Designing a minibinder for a Spirochaetota exonuclease

The target is a 3'-5' exonuclease from Spirochaetota, or possibly one domain of it.

Target sequence: MTYDWIAAVYDKAVFTAFDTETTGLKQEEDSVVEIGGIKFDHRGVIARFNILINPGKPMPEDVTAVNNITDAMLADKPPFNAVIPDFLRFIKKTVLVAHNAPFDIGFINNELKRCKKPPLTNKVIDTLVLAQEVFPGLGKHQYRLQNLALQFGITALEAHRAEDDSRVCMEFFTIAVEHFFKNNEKLVKQIKANTNIEEILREAPPPVADLGRDLF

The site spans a strand and loop from Asp19 to Leu25, a helical stretch from Glu61 to Asn67, and patches around Phe103 and Arg144.

The starting binder, a 72-residue helical miniprotein: MTDEELKEKFKELFDDFEGEDVTLEEALEVFEKLDSENKKKIVYLMMFALFKQRSISKKEVMRFMRKLLKKQ

The two are predicted to dock like this:
Amino acid sequence: MTYDWIAAVYDKAVFTAFDTETTGLKQEEDSVVEIGGIKFDHRGVIARFNILINPGKPMPEDVTAVNNITDAMLADKPPFNAVIPDFLRFIKKTVLVAHNAPFDIGFINNELKRCKKPPLTNKVIDTLVLAQEVFPGLGKHQYRLQNLALQFGITALEAHRAEDDSRVCMEFFTIAVEHFFKNNEKLVKQIKANTNIEEILREAPPPVADLGRDLF
Amino acid sequence: MTDEELKEKFKELFDDFEGEDVTLEEALEVFEKLDSENKKKIVYLMMFALFKQRSISKKEVMRFMRKLLKKQ
């Protein structure tokens, strides 16, 4: 499994599940308008983060139809450069967890680039990849976050809002990781015996975002 | 994209959305009445939803199309 190293660090690592809402699909042209995050470890939730961001341009009507974020909601909110120091402090020394992570990481990294800041260096777990590997064969469309929530009995309170989607992502991550541990006990013991925890938790440059599944 | 290309893209994407209470034929009837700009908005909405891995329904796609049609 892509993320079996989690077995070695789960009891010691701090994670941040996060989600963004954006003005569109194009990381180099579109902007982040909401960041939500849940900081947690194996014992539970440590902290929450939620901020709306004024992108300095109008929300397209077709995007608002999907994420329910309107110009009125954003009008009095701070710009990205005012928000990002708080987010960077929130995620510092945490393993990032996100559903379809290259999308959100790529958007954050493009915003950082516009602010002349370095890209994120955190380890990243993509719960889409985790779901496909731990729960193969669910069927077409069943790996969407809200469908995983339904499948695994996770209550979705405010669909298409970043903090609630982050909580759903955290809860799914926990279910998937614990399922993996329960069903692979021998491999988990082997991983714990053979893994350098300090090396895994050391930050590394993030991979380049790949939007190769761009539908245009 | 031409209107014909947008129509074909709409047809390709529609089956990927949830719900069996709206047929492709019913959806195309409304889609064809949209002007070219609104056809582009619908195709973009559908692509955005699928790329973000969000669960929106065929009913919701229909509702947005009818909203756009009323404005034209």

All structures and outcomes here are model predictions, so experiments might show something different. Each variant is compared with the parent, the best design so far, and edits always refer to the binder.

What does L13V/D15T/K41Y do? Leu13 and Asp15 sit in helix 1 and Lys41 in helix 3. The parent has no reliable placement on the target, so their contacts are unknown. Result: The variant comes out behind in the prediction, and it cannot be placed either.

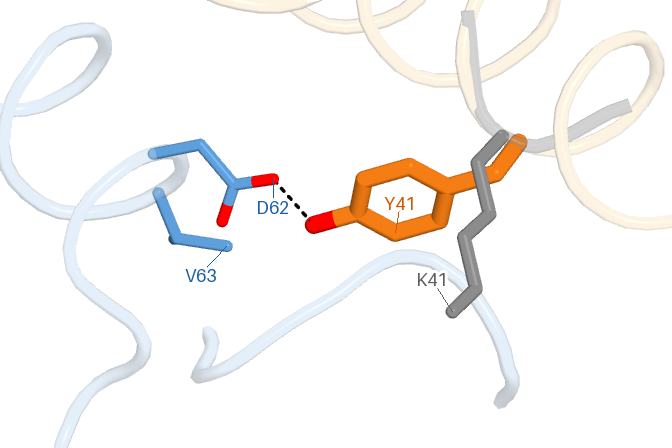
K41Y near target Asp62 and Val63, with the old binder laid onto the new pose, the old side chain gray, the new one orange and target residues blue. These views use one predicted model apiece and draw its polar contacts as dashes; the discussion ignores those that don't recur across predictions.

What about K41R? This keeps the positive charge on a residue with no known partner. Result: The prediction is essentially unchanged, and the binding mode stays uncertain.

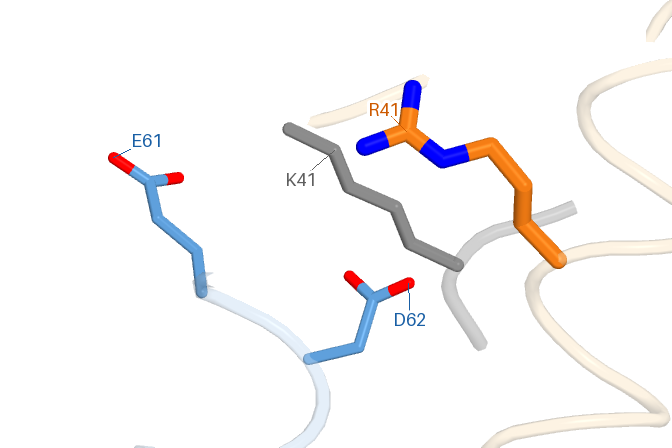
K41R with target Glu61 and Asp62.

How does K41R/F51W/R54M fare? It also enlarges Phe51 in helix 3 and removes the charge of Arg54 in the following loop, neither with established contacts. Result: A predicted loss, with no trustworthy pose to explain it.

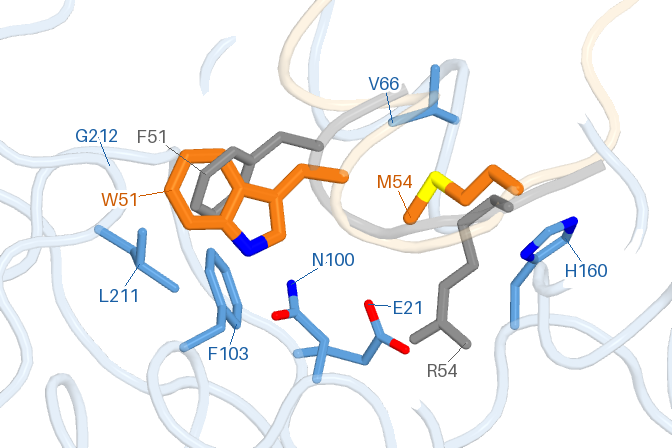
F51W and R54M with target Glu21, Val66, Asn100 and Phe103.

What happens with K9Q/L50I/F64Y? Lys9, Leu50 and Phe64 lie in helices 1, 3 and 4, their partners unknown. Result: The variant is about level with the parent in the prediction and still lacks a settled position.

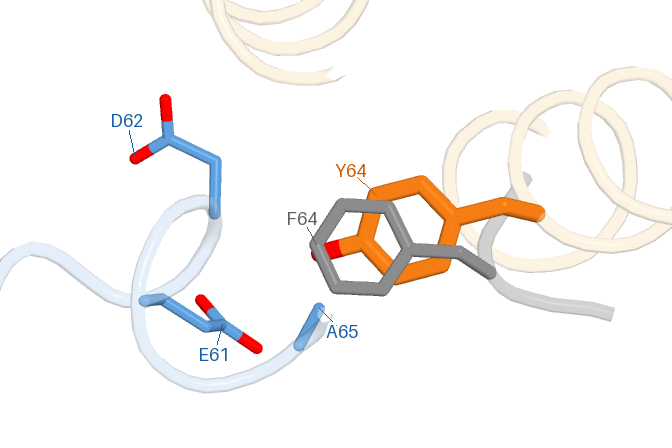
F64Y with target Glu61, Asp62 and Ala65.

And K41L/F48M/F64W? This removes a charge and swaps two phenylalanines, Phe48 being in helix 3. None has a dependable contact. Result: The modelled interface deteriorates, and the placement remains too uncertain to say why.

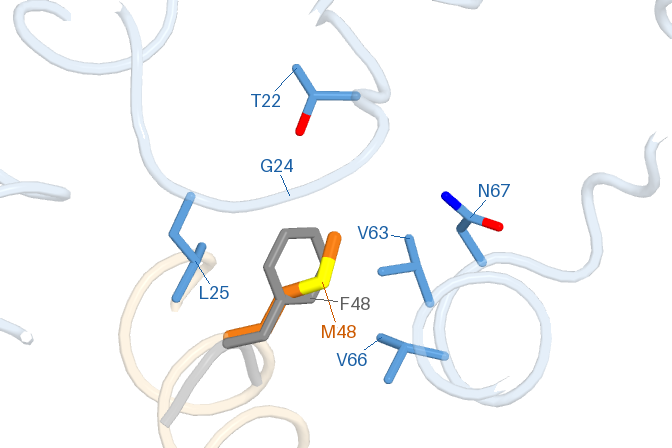
F48M with target Leu25, Val63, Val66 and Asn67.

What does D16N/R54Q/F64V do? It neutralizes Asp16 in helix 1 and Arg54 and shrinks Phe64, all without known partners. Result: This comes out behind in the prediction, again with no clear pose. The starting design remains the parent.

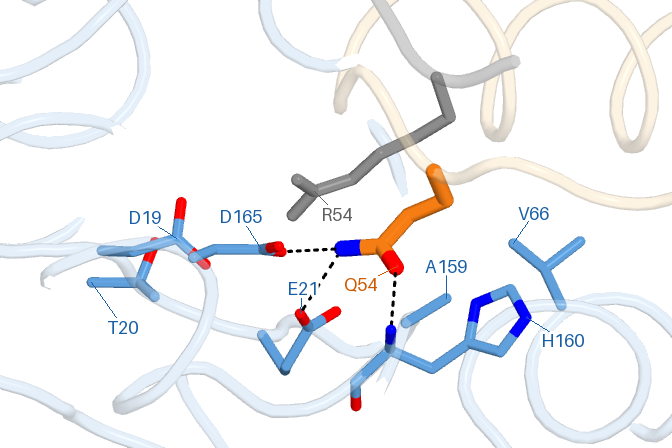
R54Q with target Asp19, Glu21, Val66 and Asp165.

What about L45M? Leu45, in helix 3, has no assignable contacts. Result: The modelled interface improves greatly, and the binder now has a credible pose. Met45 rests against target Asp62, Ala65 and Val66. Methionine is longer and more flexible than branched leucine, which probably lets it settle onto this helical surface. L45M is carried forward.

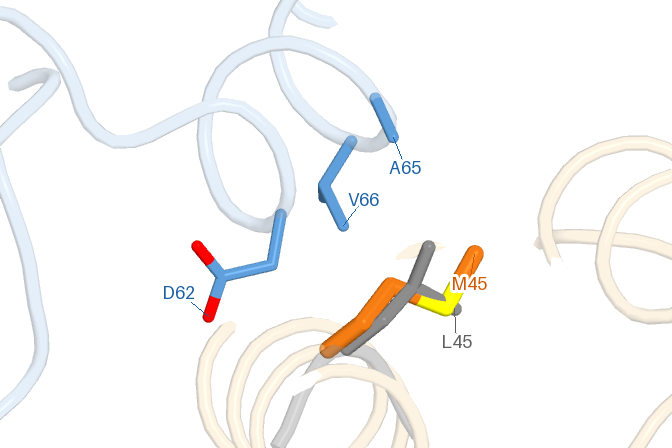
L45M with target Asp62, Ala65 and Val66.

How does K52Q fare? Lys52, in helix 3, forms salt bridges with target Asp19 and Asp104, hydrogen bonds to the Thr20 backbone and lies against Phe103. Result: A predicted loss. Gln52 keeps only the Phe103 contact, and binder Lys41 also loses its salt bridge to target Glu61. A neutral amide seems a poor substitute for a positive charge between acidic groups.

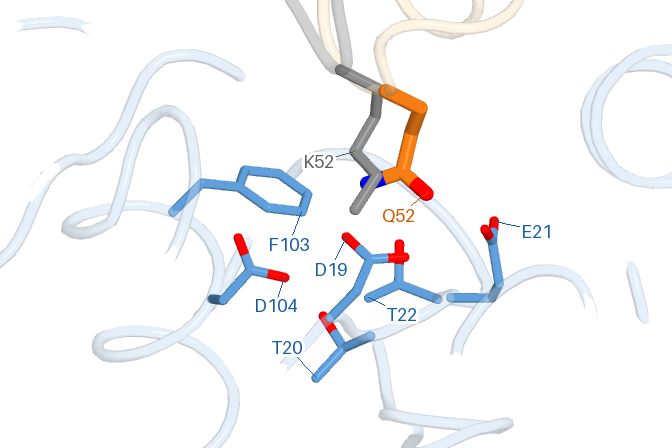
K52Q with target Asp19, Thr20, Phe103 and Asp104.

What happens with Y44R? Tyr44, in helix 3, leans on target Leu25 and hydrogen bonds to its backbone. Result: The variant comes out ahead in the prediction. Arg44 instead lies along target Asp62 and forms a salt bridge with it. That pairing apparently outweighs losing both Leu25 and the contact between binder Met47 and target Phe216. Y44R joins the parent.

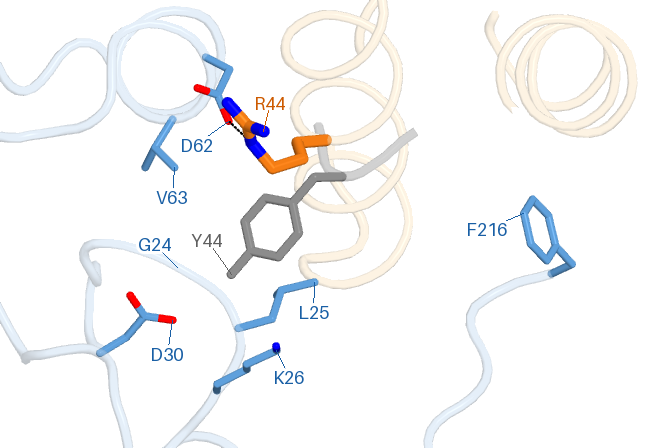
Y44R with target Leu25, Asp62 and Phe216.

What does K41N do? Lys41 now lies across target Glu61 and Asp62, with a salt bridge to Glu61. Result: The predicted loss is large. Asn41 only grazes Asp62, probably lacking both the reach and the charge for this acidic patch.

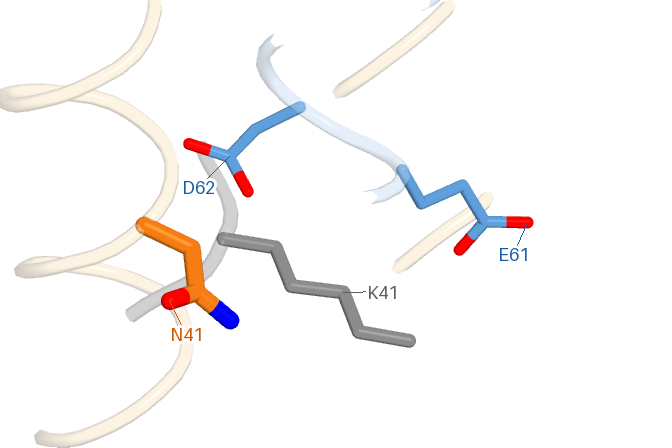
K41N with target Glu61 and Asp62.

And K41F/F51Y/R54K? Lys41 pairs with target Glu61, and Phe51 touches target Leu25 and Phe103. Arg54 forms salt bridges with target Glu21 and Asp165 and contacts Val66. Result: The modelled interface deteriorates sharply. Tyr51 and Lys54 keep those partners, with Lys54 adding target His160, while Phe41 keeps the packing but loses the salt bridge. Binder Met45 slips off target Asp62 and Val66, and binder Phe64 off Glu61. The missing charge is a plausible cause, though the edits cannot be separated.

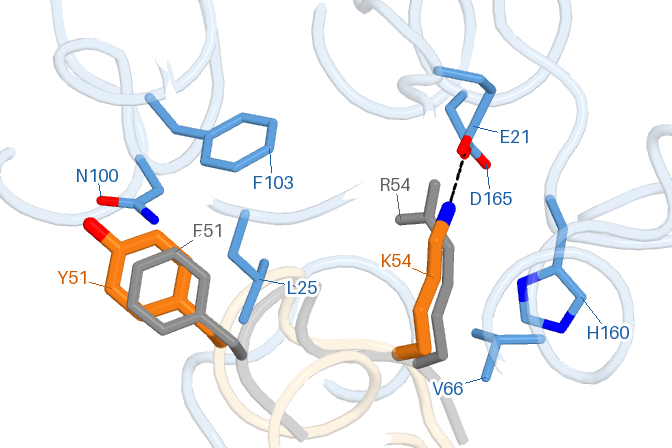
R54K and F51Y with target Glu21, Leu25, Phe103 and Asp165.

What about E18D? Glu18, in a binder loop, only brushes target Asn147. Result: The prediction hardly moves. Asp18 gains a salt bridge with target Arg144 while binder Ile56 leaves target Val66, changes that may offset each other. The parent keeps Glu18.

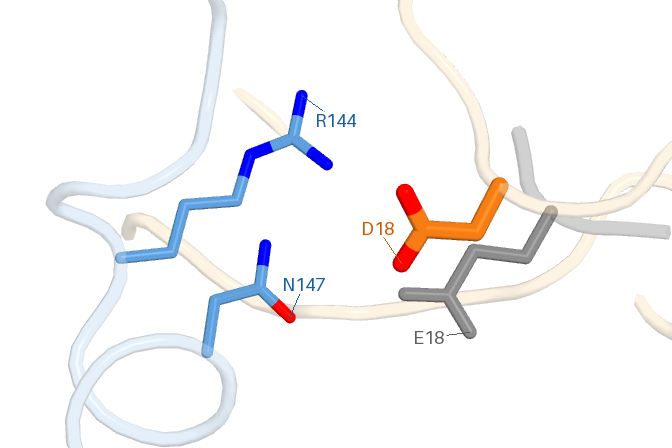
E18D with target Arg144 and Asn147.

How does K41Q/A49K/F51M fare? Lys41 pairs with target Glu61, Ala49 in helix 3 sits against target Val66, and Phe51 touches target Leu25 and Phe103. Result: It comes out far behind in the prediction. Gln41 loses the salt bridge and scarcely reaches Asp62. Lys49 and Met51 keep their partners, and Met51 adds a backbone hydrogen bond to target Asn100. Binder Gln53 and Arg54 gain polar contacts, but Arg54 and Ile56 leave Val66. Lost charge at 41 and crowding at 49 could both contribute.

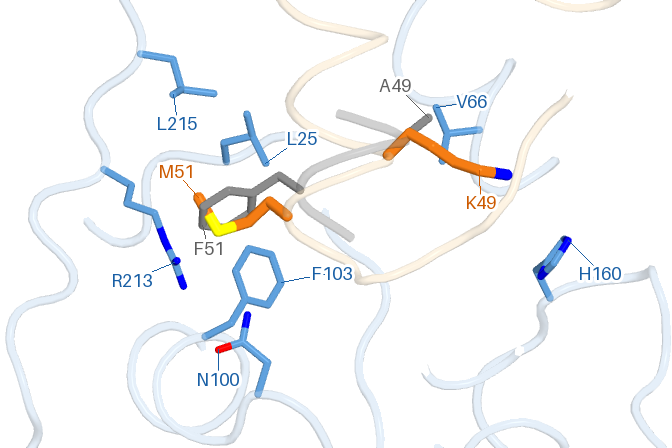
F51M and A49K with target Leu25, Val66, Asn100 and Phe103.

What happens with S55N? Ser55, in the loop after helix 3, makes glancing contact with target Gln146 and Asn147. Result: No real predicted change. Asn55 hydrogen bonds to Asn147, but such a bond may merely replace one with water. The edit is not kept.

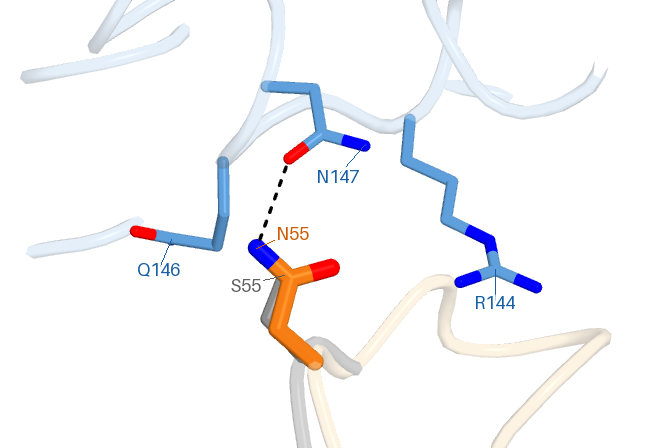
S55N with target Gln146 and Asn147.

What does F48Y/F51A/R54S do? Phe48 nestles among target Gly24, Leu25, Val63 and Val66. Phe51 touches target Leu25 and Phe103, and Arg54 pairs with target Glu21 and Asp165. Result: A predicted gain. Tyr48 keeps the ring's packing and adds hydrogen bonds to target Glu21, Thr22 and Asn67, including the Thr22 backbone. Ala51 still meets Phe103 and makes a backbone hydrogen bond to target Asn100, while Ser54 gives up the salt bridges. Binder Met47 now reaches target Leu25, and binder Glu18 reaches target His141. The tyrosine hydroxyl may suit the pocket's polar lining, but no variant isolates it. All three edits enter the parent.

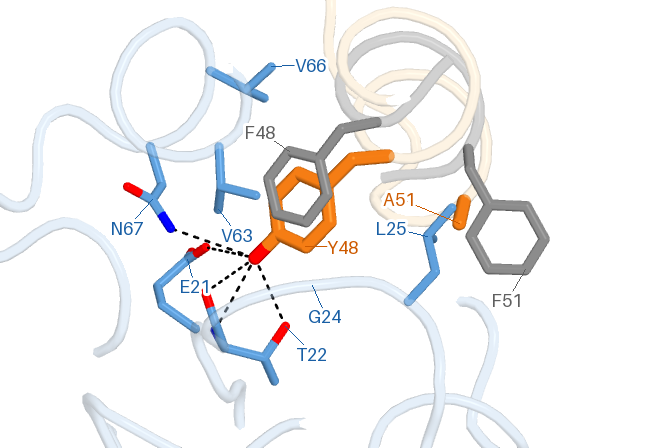
F48Y and F51A with target Glu21, Thr22, Leu25 and Asn67.

What about A49E? Ala49 sets its methyl group against target Val66. Result: The modelled interface deteriorates greatly. Glu49 still touches Val66, but binder Tyr48 loses its bond to target Asn67, Met45 leaves target Ala65, and Lys41 stops packing on target Glu61. New contacts from binder Lys52, Gln53 and Ser55 do not compensate. A larger, charged side chain probably disturbs how helix 3 sits.

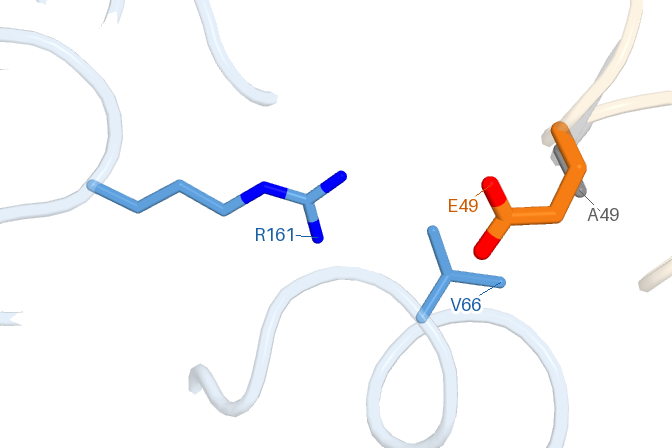
A49E with target Val66 and Arg161.

How does K41R fare in this parent? Lys41 lies against target Glu61 and Asp62, with a salt bridge to Glu61. Result: The two are about even in the prediction. Arg41 preserves the salt bridge and the Asp62 contact, though binder Met45 leaves target Ala65. Either positive side chain appears to serve, and Lys41 stays.

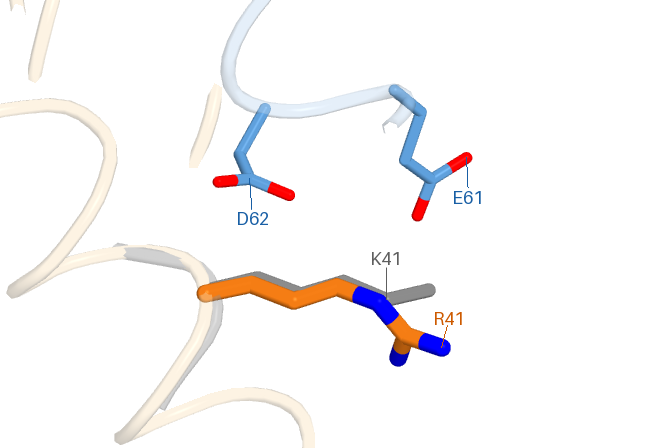
K41R with target Glu61 and Asp62.

The best design overall is Y44R/L45M/F48Y/F51A/R54S, which has a confidently modelled interface and comes out far ahead of the start in the prediction.

Final sequence: MTDEELKEKFKELFDDFEGEDVTLEEALEVFEKLDSENKKKIVRMMMYALAKQSSISKKEVMRFMRKLLKKQ

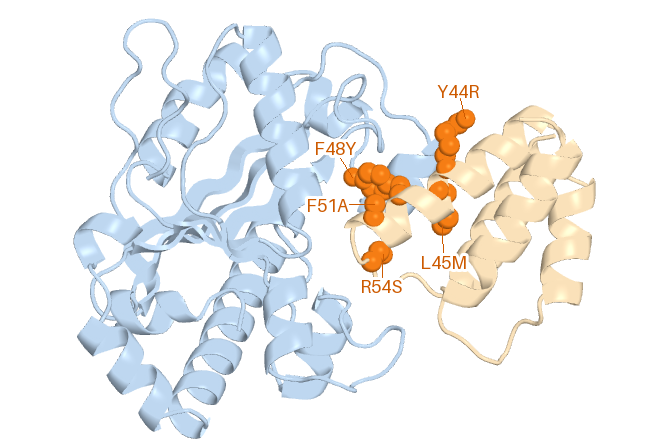
The final complex, with the target pale blue, the binder pale orange and side chains that differ from the start as orange spheres.

For this target, the predictions favor an interface carried by binder helix 3, with positive charges facing acidic patches: lysine or arginine at 41 for target Glu61, arginine at 44 for Asp62, and lysine at 52 for Asp19 and Asp104. Between these, they favor flexible methionine at 45 and small alanine at 49 against target Val66. Tyrosine at 48 supplies both packing and hydrogen bonds, although its support comes only in combination with small residues at 51 and 54. Around this core, binder Asp15 and Asp16 pair with target Lys140, while Phe64 and Lys71 meet target Glu61.

The predictions argue against removing the charge at 41 or 52, and against glutamate, and possibly other long side chains, at 49. An extra polar contact at loop position 18 or 55 brings no clear predicted benefit.